# Editing a minibinder against an Anolis EF-hand domain-containing protein

Target, an EF-hand domain-containing protein from Anolis: MTKTKMETVADNIIDMFHNYSGQSKDSEKDTLDPVEFKKMIEVELPHFVKQVRDPKALENFFAKVDGNKNKHINFEEFMKLFGEFVVLSHEKFHHQEGGPHDHPHHH

Starting minibinder: SPDEELEIKLRIVRREMAGEDSELVRELQRIIRNAPPEDNLLIFLLIMMAYSSGDKSPEEIVEMAREFANQ

Predicted complex (target, then binder):
Amino acid sequence: MTKTKMETVADNIIDMFHNYSGQSKDSEKDTLDPVEFKKMIEVELPHFVKQVRDPKALENFFAKVDGNKNKHINFEEFMKLFGEFVVLSHEKFHHQEGGPHDHPHHH
Amino acid sequence: SPDEELEIKLRIVRREMAGEDSELVRELQRIIRNAPPEDNLLIFLLIMMAYSSGDKSPEEIVEMAREFANQ
Repeated sequence: MTKTKMETVADNIIDMFHNYSGQSKDSEKDTLDPVEFKKMIEVELPHFVKQVRDPKALENFFAKVDGNKNKHINFEEFMKLFGEFVVLSHEKFHHQEGGPHDHPHHH
Repeated sequence: SPDEELEIKLRIVRREMAGEDSELVRELQRIIRNAPPEDNLLIFLLIMMAYSSGDKSPEEIVEMAREFANQ
């Protein structure tokens, strides 16, 4: 039976996480270590990376996302982050209308 | 524009935390607004992750956001 669009989207999210998780010999199974997390952000969210000027801030961010403090981000923690990013992106979609509007008729 | 993206983040915080003490919500918005532009995205994501998880009170979320912003 062919998967629906929604089932395919779910598979794609899972596949994206797996493309980066468990790549190093120190990384067990379905988790992202700090190196894998950074790689995923750089490849998949390049606009986000351009906004983050301080590599220390990204390290501190990883530590806050890692809820169980084991220096790995599991799929559930990743999904919490991804969900909030998607909510932000959806709001931007509705409010990003293009080029600059002429506001300054209050000269 | 940076200003429009900031206002989007602030709007989401107010909307999602509408049931909370308005002074706490305004403090979170001030923390986001006052952060360098490169940090306000990270602070926003941490606030919303902490709130949606239910693991922290709004007061604890303010403390977390202040701590992150001051690093």

All structures and outcomes here are computed predictions of the binding interface, not measurements.

## Design 1: Ile8 to Leu, Leu41 to Phe, Phe68 to Met

Against the starting binder, this triple edit is predicted to bind far more weakly. Originally, binder Ile8 (helix 1) rests on target Glu91, Lys92 and His95, Leu41 (helix 3) on target Phe48 and Gln51, and Phe68 (helix 4) on target Asn60 and Phe61. The variant has no reliable pose, so the responsible edit is unknown. The starting binder remains the parent.

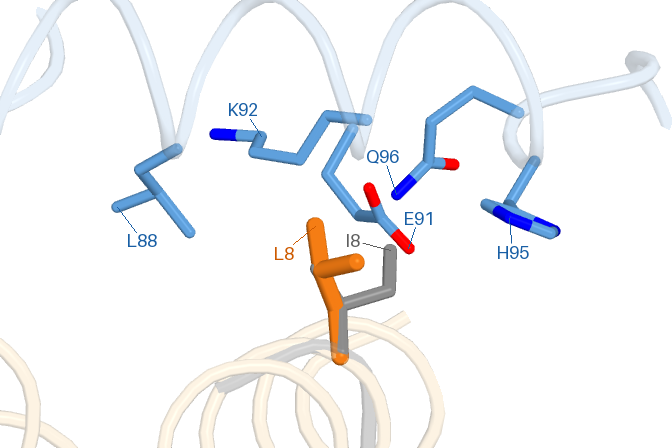
Ile8 to Leu, overlaid on the parent's pose near target Glu91, Lys92 and His95, with the old side chain gray, the new one orange and target residues blue. Only one of the repeated predictions is pictured each time, with dashes for its possible hydrogen bonds; the text follows the consensus of the predictions, so the two can differ.

## Design 2: Ile8 to Tyr, Lys9 to Leu, Ser52 to Asn

Predicted affinity for this variant falls sharply. Besides enlarging binder residue 8, it replaces Lys9, which lies against target Leu88, and Ser52 (helix 3), which hydrogen-bonds to target Glu84. Tyrosine may be too bulky, but no trustworthy complex emerges to check this. The parent stays.

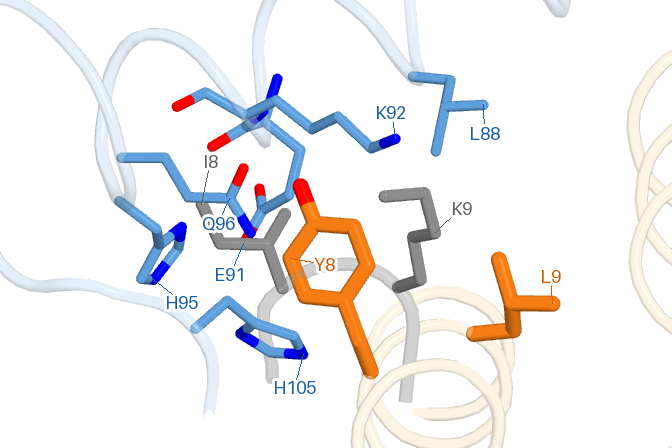
Ile8 to Tyr and Lys9 to Leu, near target Leu88, Glu91, Lys92 and His95.

## Design 3: Leu42 to Phe, Met49 to Phe, Phe68 to Lys

With these three edits, computed binding heads steeply downward. On the parent's helix 3, Leu42 nestles among target Phe48, Val52, Ala57 and Phe61, while Met49 meets target Val65, Lys80 and Leu81. Rigid rings might crowd these sites, and binder Lys68 would bring charge toward target Phe61. The pose is too uncertain to tell, and the edits are dropped.

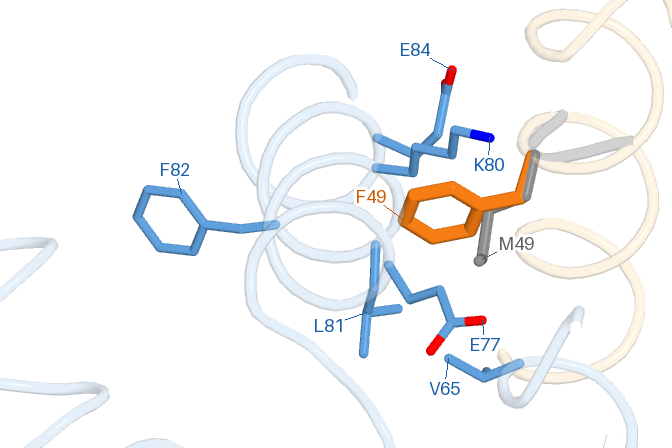
Met49 to Phe, overlaid on the parent's pose near target Val65, Lys80 and Leu81.

## Design 4: Ile12 to Leu, Ser52 to Arg

The predicted consequence of this pair is strengthened binding. On binder helix 1, Leu12 keeps isoleucine's contacts with target Leu88 and Glu91. Binder Arg52 replaces serine's hydrogen bond to target Glu84 with a salt bridge and added packing. A long, positive side chain suits that acidic residue and plausibly explains the gain, though neither edit is tested alone. This becomes the parent.

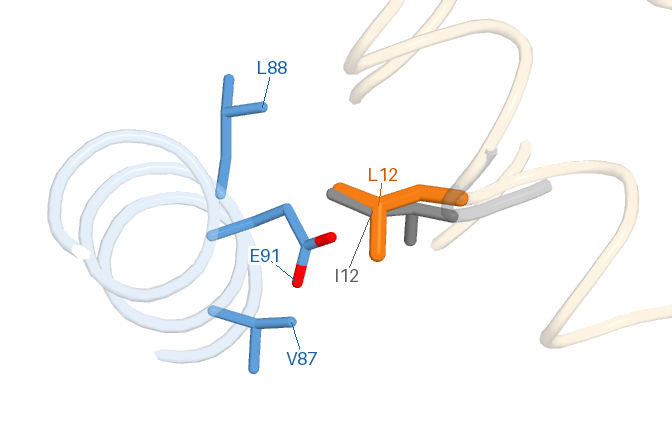
Ile12 to Leu, beside target Val87, Leu88 and Glu91.

## Design 5: Ile32 to Leu, Phe44 to Tyr

The model suggests that these two edits enhance recognition of the target. Binder residue 32 (helix 2) has no lasting target contact in either form. Tyr44 (helix 3) adds a hydroxyl while keeping an aromatic ring against target Leu88. The contacts do not explain the improvement. Both edits carry forward.

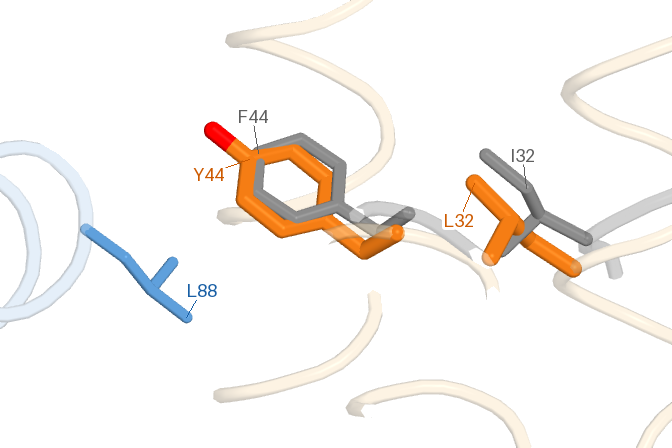
Phe44 to Tyr and Ile32 to Leu, with target Leu88.

## Design 6: Asp39 to Leu, Met49 to Thr, Met64 to Trp

Relative to the parent, this combination is predicted to bind more strongly. Binder residue 39 (helix 3) loses its charge but still only grazes target Ala57. The shorter Thr49 gives up target Val65 and keeps Lys80, Leu81 and Glu84. On helix 4, Trp64 follows methionine in lying against target Lys64, offering a broad ring to the lysine's hydrocarbon stem.

Nearby, binder Phe68 also reaches target Lys64, binder Ser53 gains target Lys80, and binder Leu45 trades target Leu81 for Phe85. The benefit may come from this shared repacking. All three edits enter the parent.

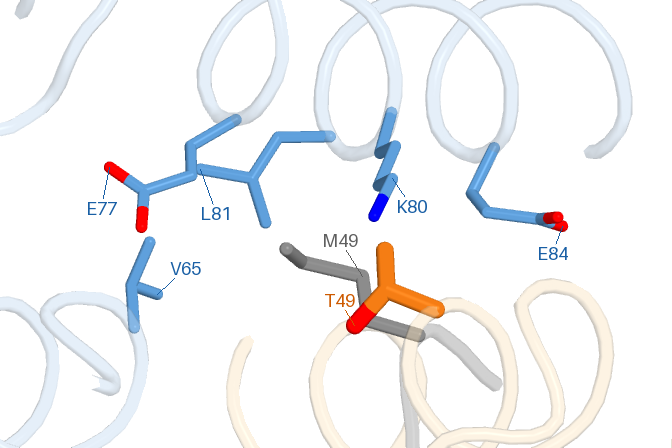
Met49 to Thr, among target Val65, Lys80, Leu81 and Glu84.

## Design 7: Glu16 to Lys, Pro36 to Glu, Glu38 to Asp

Predicted affinity for this variant goes down. Binder residue 16 (helix 1), previously clear of the target, now brushes Glu84 and Val87. Loop residue 36 stays out of contact. Binder Asp38 (helix 3) settles against target Arg53, where glutamate only skimmed Gln51, Val52 and Arg53. However, binder Thr49 and Arg52 both lose packing against target Glu84, which may outweigh that gain. The parent is unchanged.

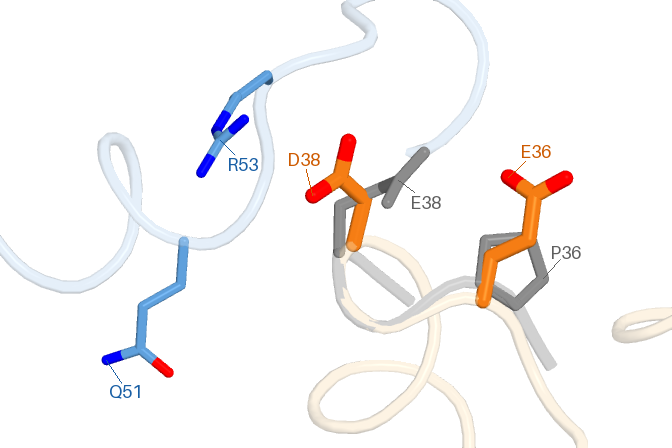
Glu38 to Asp and Pro36 to Glu, with target Gln51 and Arg53.

## Design 8: Glu16 to Lys, Pro36 to Glu, Leu39 to Asp

For this set of edits, modelled binding moves sharply downward. Binder Lys16 now forms a salt bridge with target Glu84, and Glu36 again makes no contact. Binder Leu41 and Leu45 gain packing, but Thr49 loses target Leu81 and Glu84. The larger drop than in design 7 hints that Leu39 matters, although its faint contact with target Ala57, which aspartate shares, does not show why. Nothing carries forward.

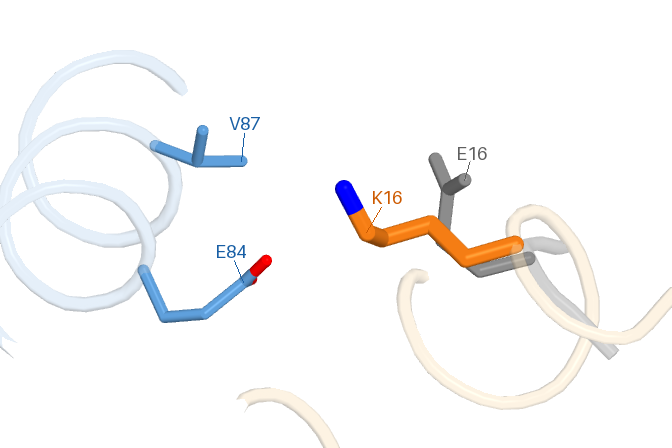
Glu16 to Lys, beside target Glu84 and Val87.

## Design 9: Met48 to Ala, Trp64 to Glu

The expected consequence of these two edits is weakened binding. Binder Ala48 (helix 3) still touches target Glu84, with less surface than methionine. Binder Glu64 could in principle pair with target Lys64, yet hardly reaches it, and binder Phe68 loses that lysine too. Binder Glu16 also comes near the like-charged target Glu84. Lost packing and repulsion may both contribute, and the parent stays.

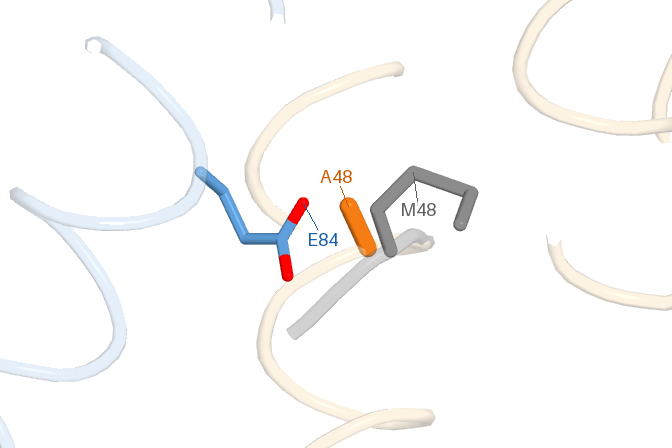
Met48 to Ala, beside target Glu84.

## Design 10: Leu12 to Asn, Thr49 to Asp, Ser53 to Asn

The model suggests that this trio severely hinders recognition, with no dependable pose. Binder Asn12 would put a polar amide against target Leu88. Asp49 would place negative charge beside target Leu81 and Glu84, and Asn53 would enlarge the helix 3 residue touching target Lys80. These are plausible costs that cannot be separated. The edits are discarded.

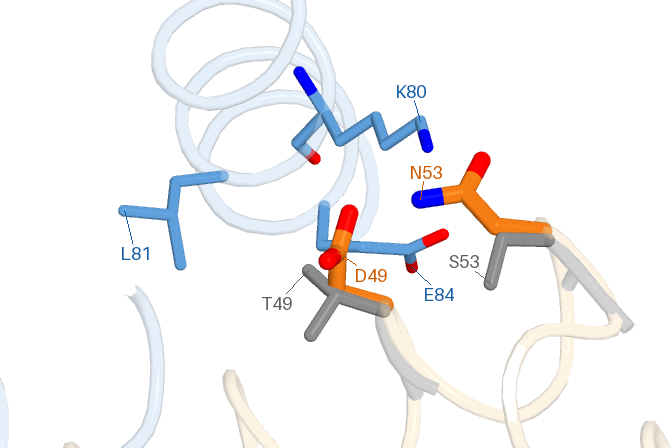
Thr49 to Asp and Ser53 to Asn, overlaid on the parent's pose near target Lys80, Leu81 and Glu84.

## Design 11: Glu5 to Pro, Ile8 to Val

Compared with the parent, this pair is predicted to bind much more weakly. Binder Glu5, salt-bridged to target Lys92 in the starting design, only grazes it in the parent. Proline loses that touch and may disturb helix 1. The smaller Val8 keeps target Glu91 and Lys92 but no longer reaches His95. Neither edit is kept.

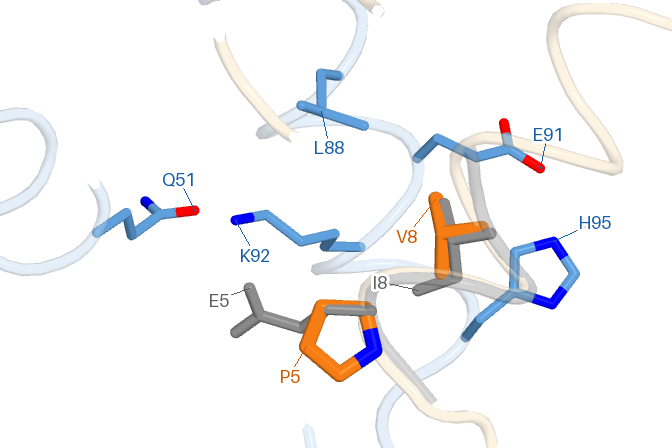
Ile8 to Val and Glu5 to Pro, near target Glu91, Lys92 and His95.

## Design 12: Glu5 to Arg, Leu12 to Ile, Leu42 to Ser

Predicted affinity for this variant drops steeply, and its pose is unreliable. Binder Ile12 is compatible with a bound pose in the starting design, so the other edits are likelier causes. Arg5 could repel target Lys92, and the small, polar Ser42 would leave the hydrophobic patch around target Phe48 and Phe61 poorly filled. The parent stands.

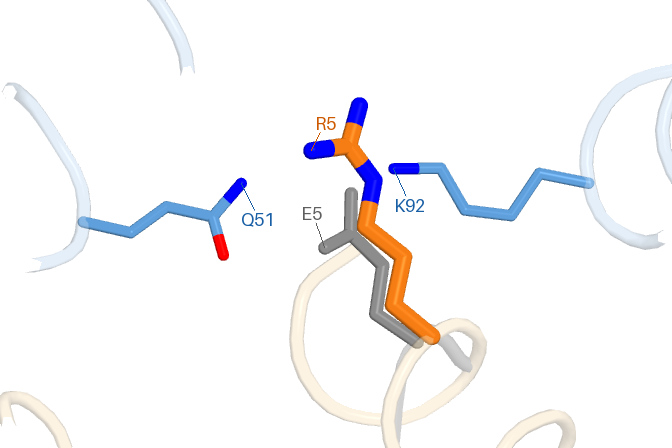
Glu5 to Arg, overlaid on the parent's pose with target Gln51 and Lys92.

## Design 13: Leu39 to Asp, Leu41 to Pro

With these two edits, computed binding turns strongly downward. Binder residue 39 still skims target Ala57, Pro41 still meets target Phe48, and binder Leu45 gains that ring too, so the contacts do not account for the loss. Proline may strain helix 3, and Asp39 also accompanies the large drop in design 8. Both edits are dropped.

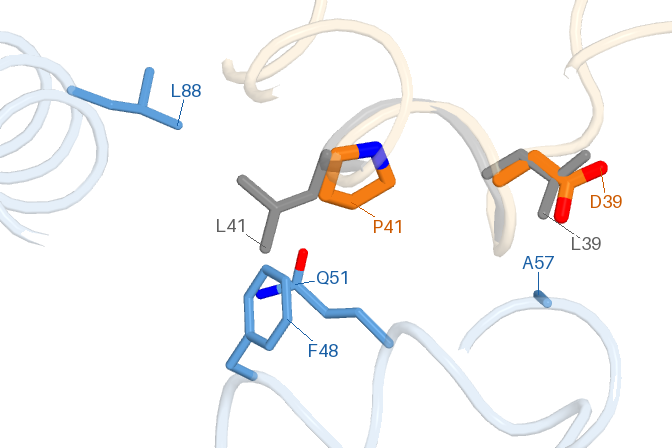
Leu41 to Pro and Leu39 to Asp, near target Phe48, Gln51 and Ala57.

## Design 14: Pro36 to Glu, Trp64 to Glu

The modelled consequence of this pair is weaker binding. Binder residue 36 remains away from the target. Binder Glu64 and Phe68 both lose target Lys64, and Thr49 loses target Lys80. Gains elsewhere, including a hydrogen bond from binder Arg11 to target His95, apparently do not compensate. The parent stays.

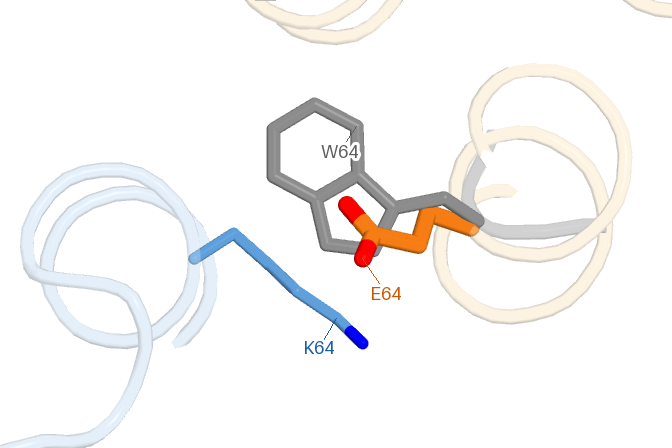
Trp64 to Glu, with target Lys64.

## Design 15: Trp64 to Glu, Gln71 to Asn

The model suggests that these edits hinder recognition. At the binder's C-terminus, Gln71 hydrogen-bonds to target Asn60, whereas the shorter asparagine scarcely reaches it. Binder Thr49 and Ser53 lose target Lys80. Glu64 again makes little contact with target Lys64, and Phe68 again lets go of it, suggesting that tryptophan supports this packing. Neither edit carries forward.

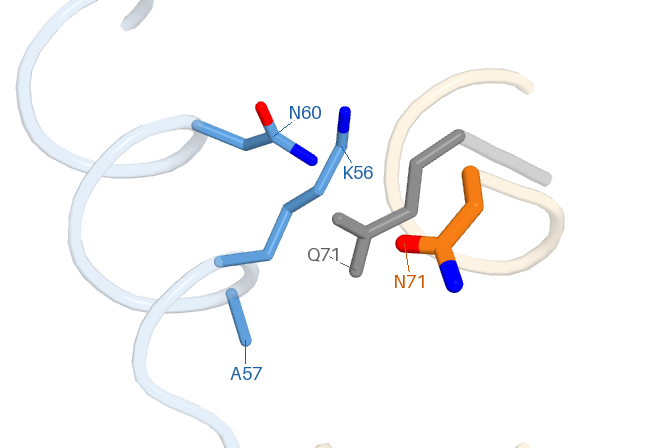
Gln71 to Asn, near target Lys56, Ala57 and Asn60.

## Design 16: Leu39 to Ala, Glu67 to Met

Against the parent, this double edit is predicted to bind far more weakly. Binder Glu67 (helix 4) forms a salt bridge with target Lys64, while neutral methionine makes no sustained contact. Binder Ala39 loses the light touch on target Ala57, and Thr49 loses target Leu81 and Glu84. The missing charge pair is a likely cost, though shrinking residue 39 may also matter. The parent is retained.

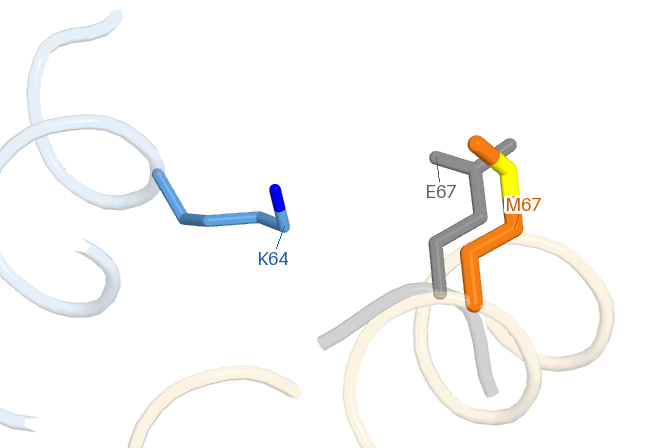
Glu67 to Met, with target Lys64.

## Design 17: Glu5 to Gln, Thr49 to Arg

Predicted affinity for this variant falls substantially. Binder Gln5 gains a hydrogen bond and packing with target Lys92. Binder Arg49 forms a salt bridge with target Glu77 and keeps Lys80 and Leu81, but loses Glu84. The new contacts do not explain the decline; one possibility is that positive charge sits poorly beside target Lys80 and Leu81. The edits are not kept.

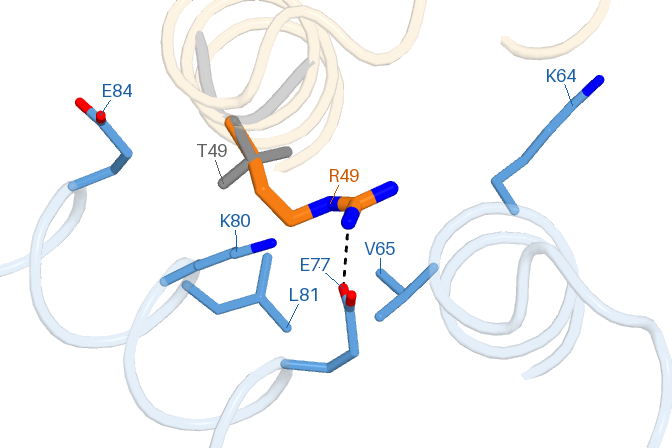
Thr49 to Arg, among target Glu77, Lys80, Leu81 and Glu84.

## The final design

The best is design 6, which includes the edits from designs 4 and 5. It has a confident modelled interface and is predicted to bind far better than the starting binder.

Final sequence: SPDEELEIKLRLVRREMAGEDSELVRELQRILRNAPPELNLLIYLLIMTAYRSGDKSPEEIVEWAREFANQ

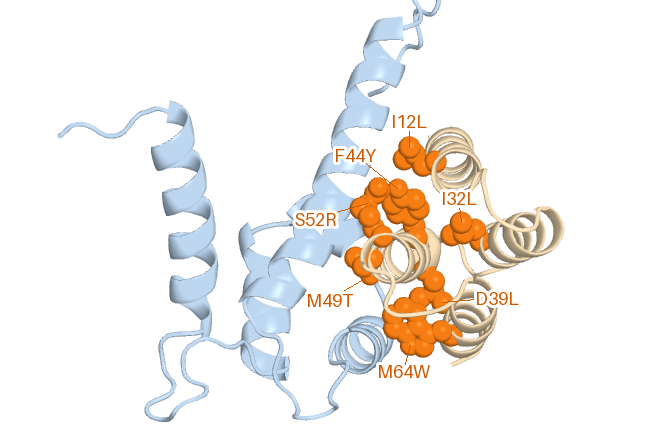
The final complex, with the target pale blue, the binder pale orange and side chains that differ from the start as orange spheres.

## What this target wants

The predictions favor a hydrophobic center on binder helix 3, with Leu41, Leu42, Leu45 and Leu46 covering target Phe48, Val52, Phe61 and Phe85. Binder Tyr44 and Leu12 supply nonpolar surface for target Leu88, and Ile8 reaches target Glu91, Lys92 and His95. Uncharged Thr49 suits the site by target Lys80 and Leu81. Leu39 appears worth keeping despite its slight contact.

Around this center, they favor complementary charges: binder Arg11 and Arg15 for target Glu91, Arg52 for Glu84, and Asp55 for Lys80. Target Lys64 appears best served by packing from binder Trp64 and Phe68 plus a salt bridge from Glu67, while binder Gln71 has the length to reach target Asn60.

The predictions disfavor proline at binder positions 5 and 41, polar replacements at 12 and 42, charged or aromatic residues at 49, and glutamate at 64. They also show that a new salt bridge can accompany an overall loss. Since every design combines edits, these single-position preferences remain inferences.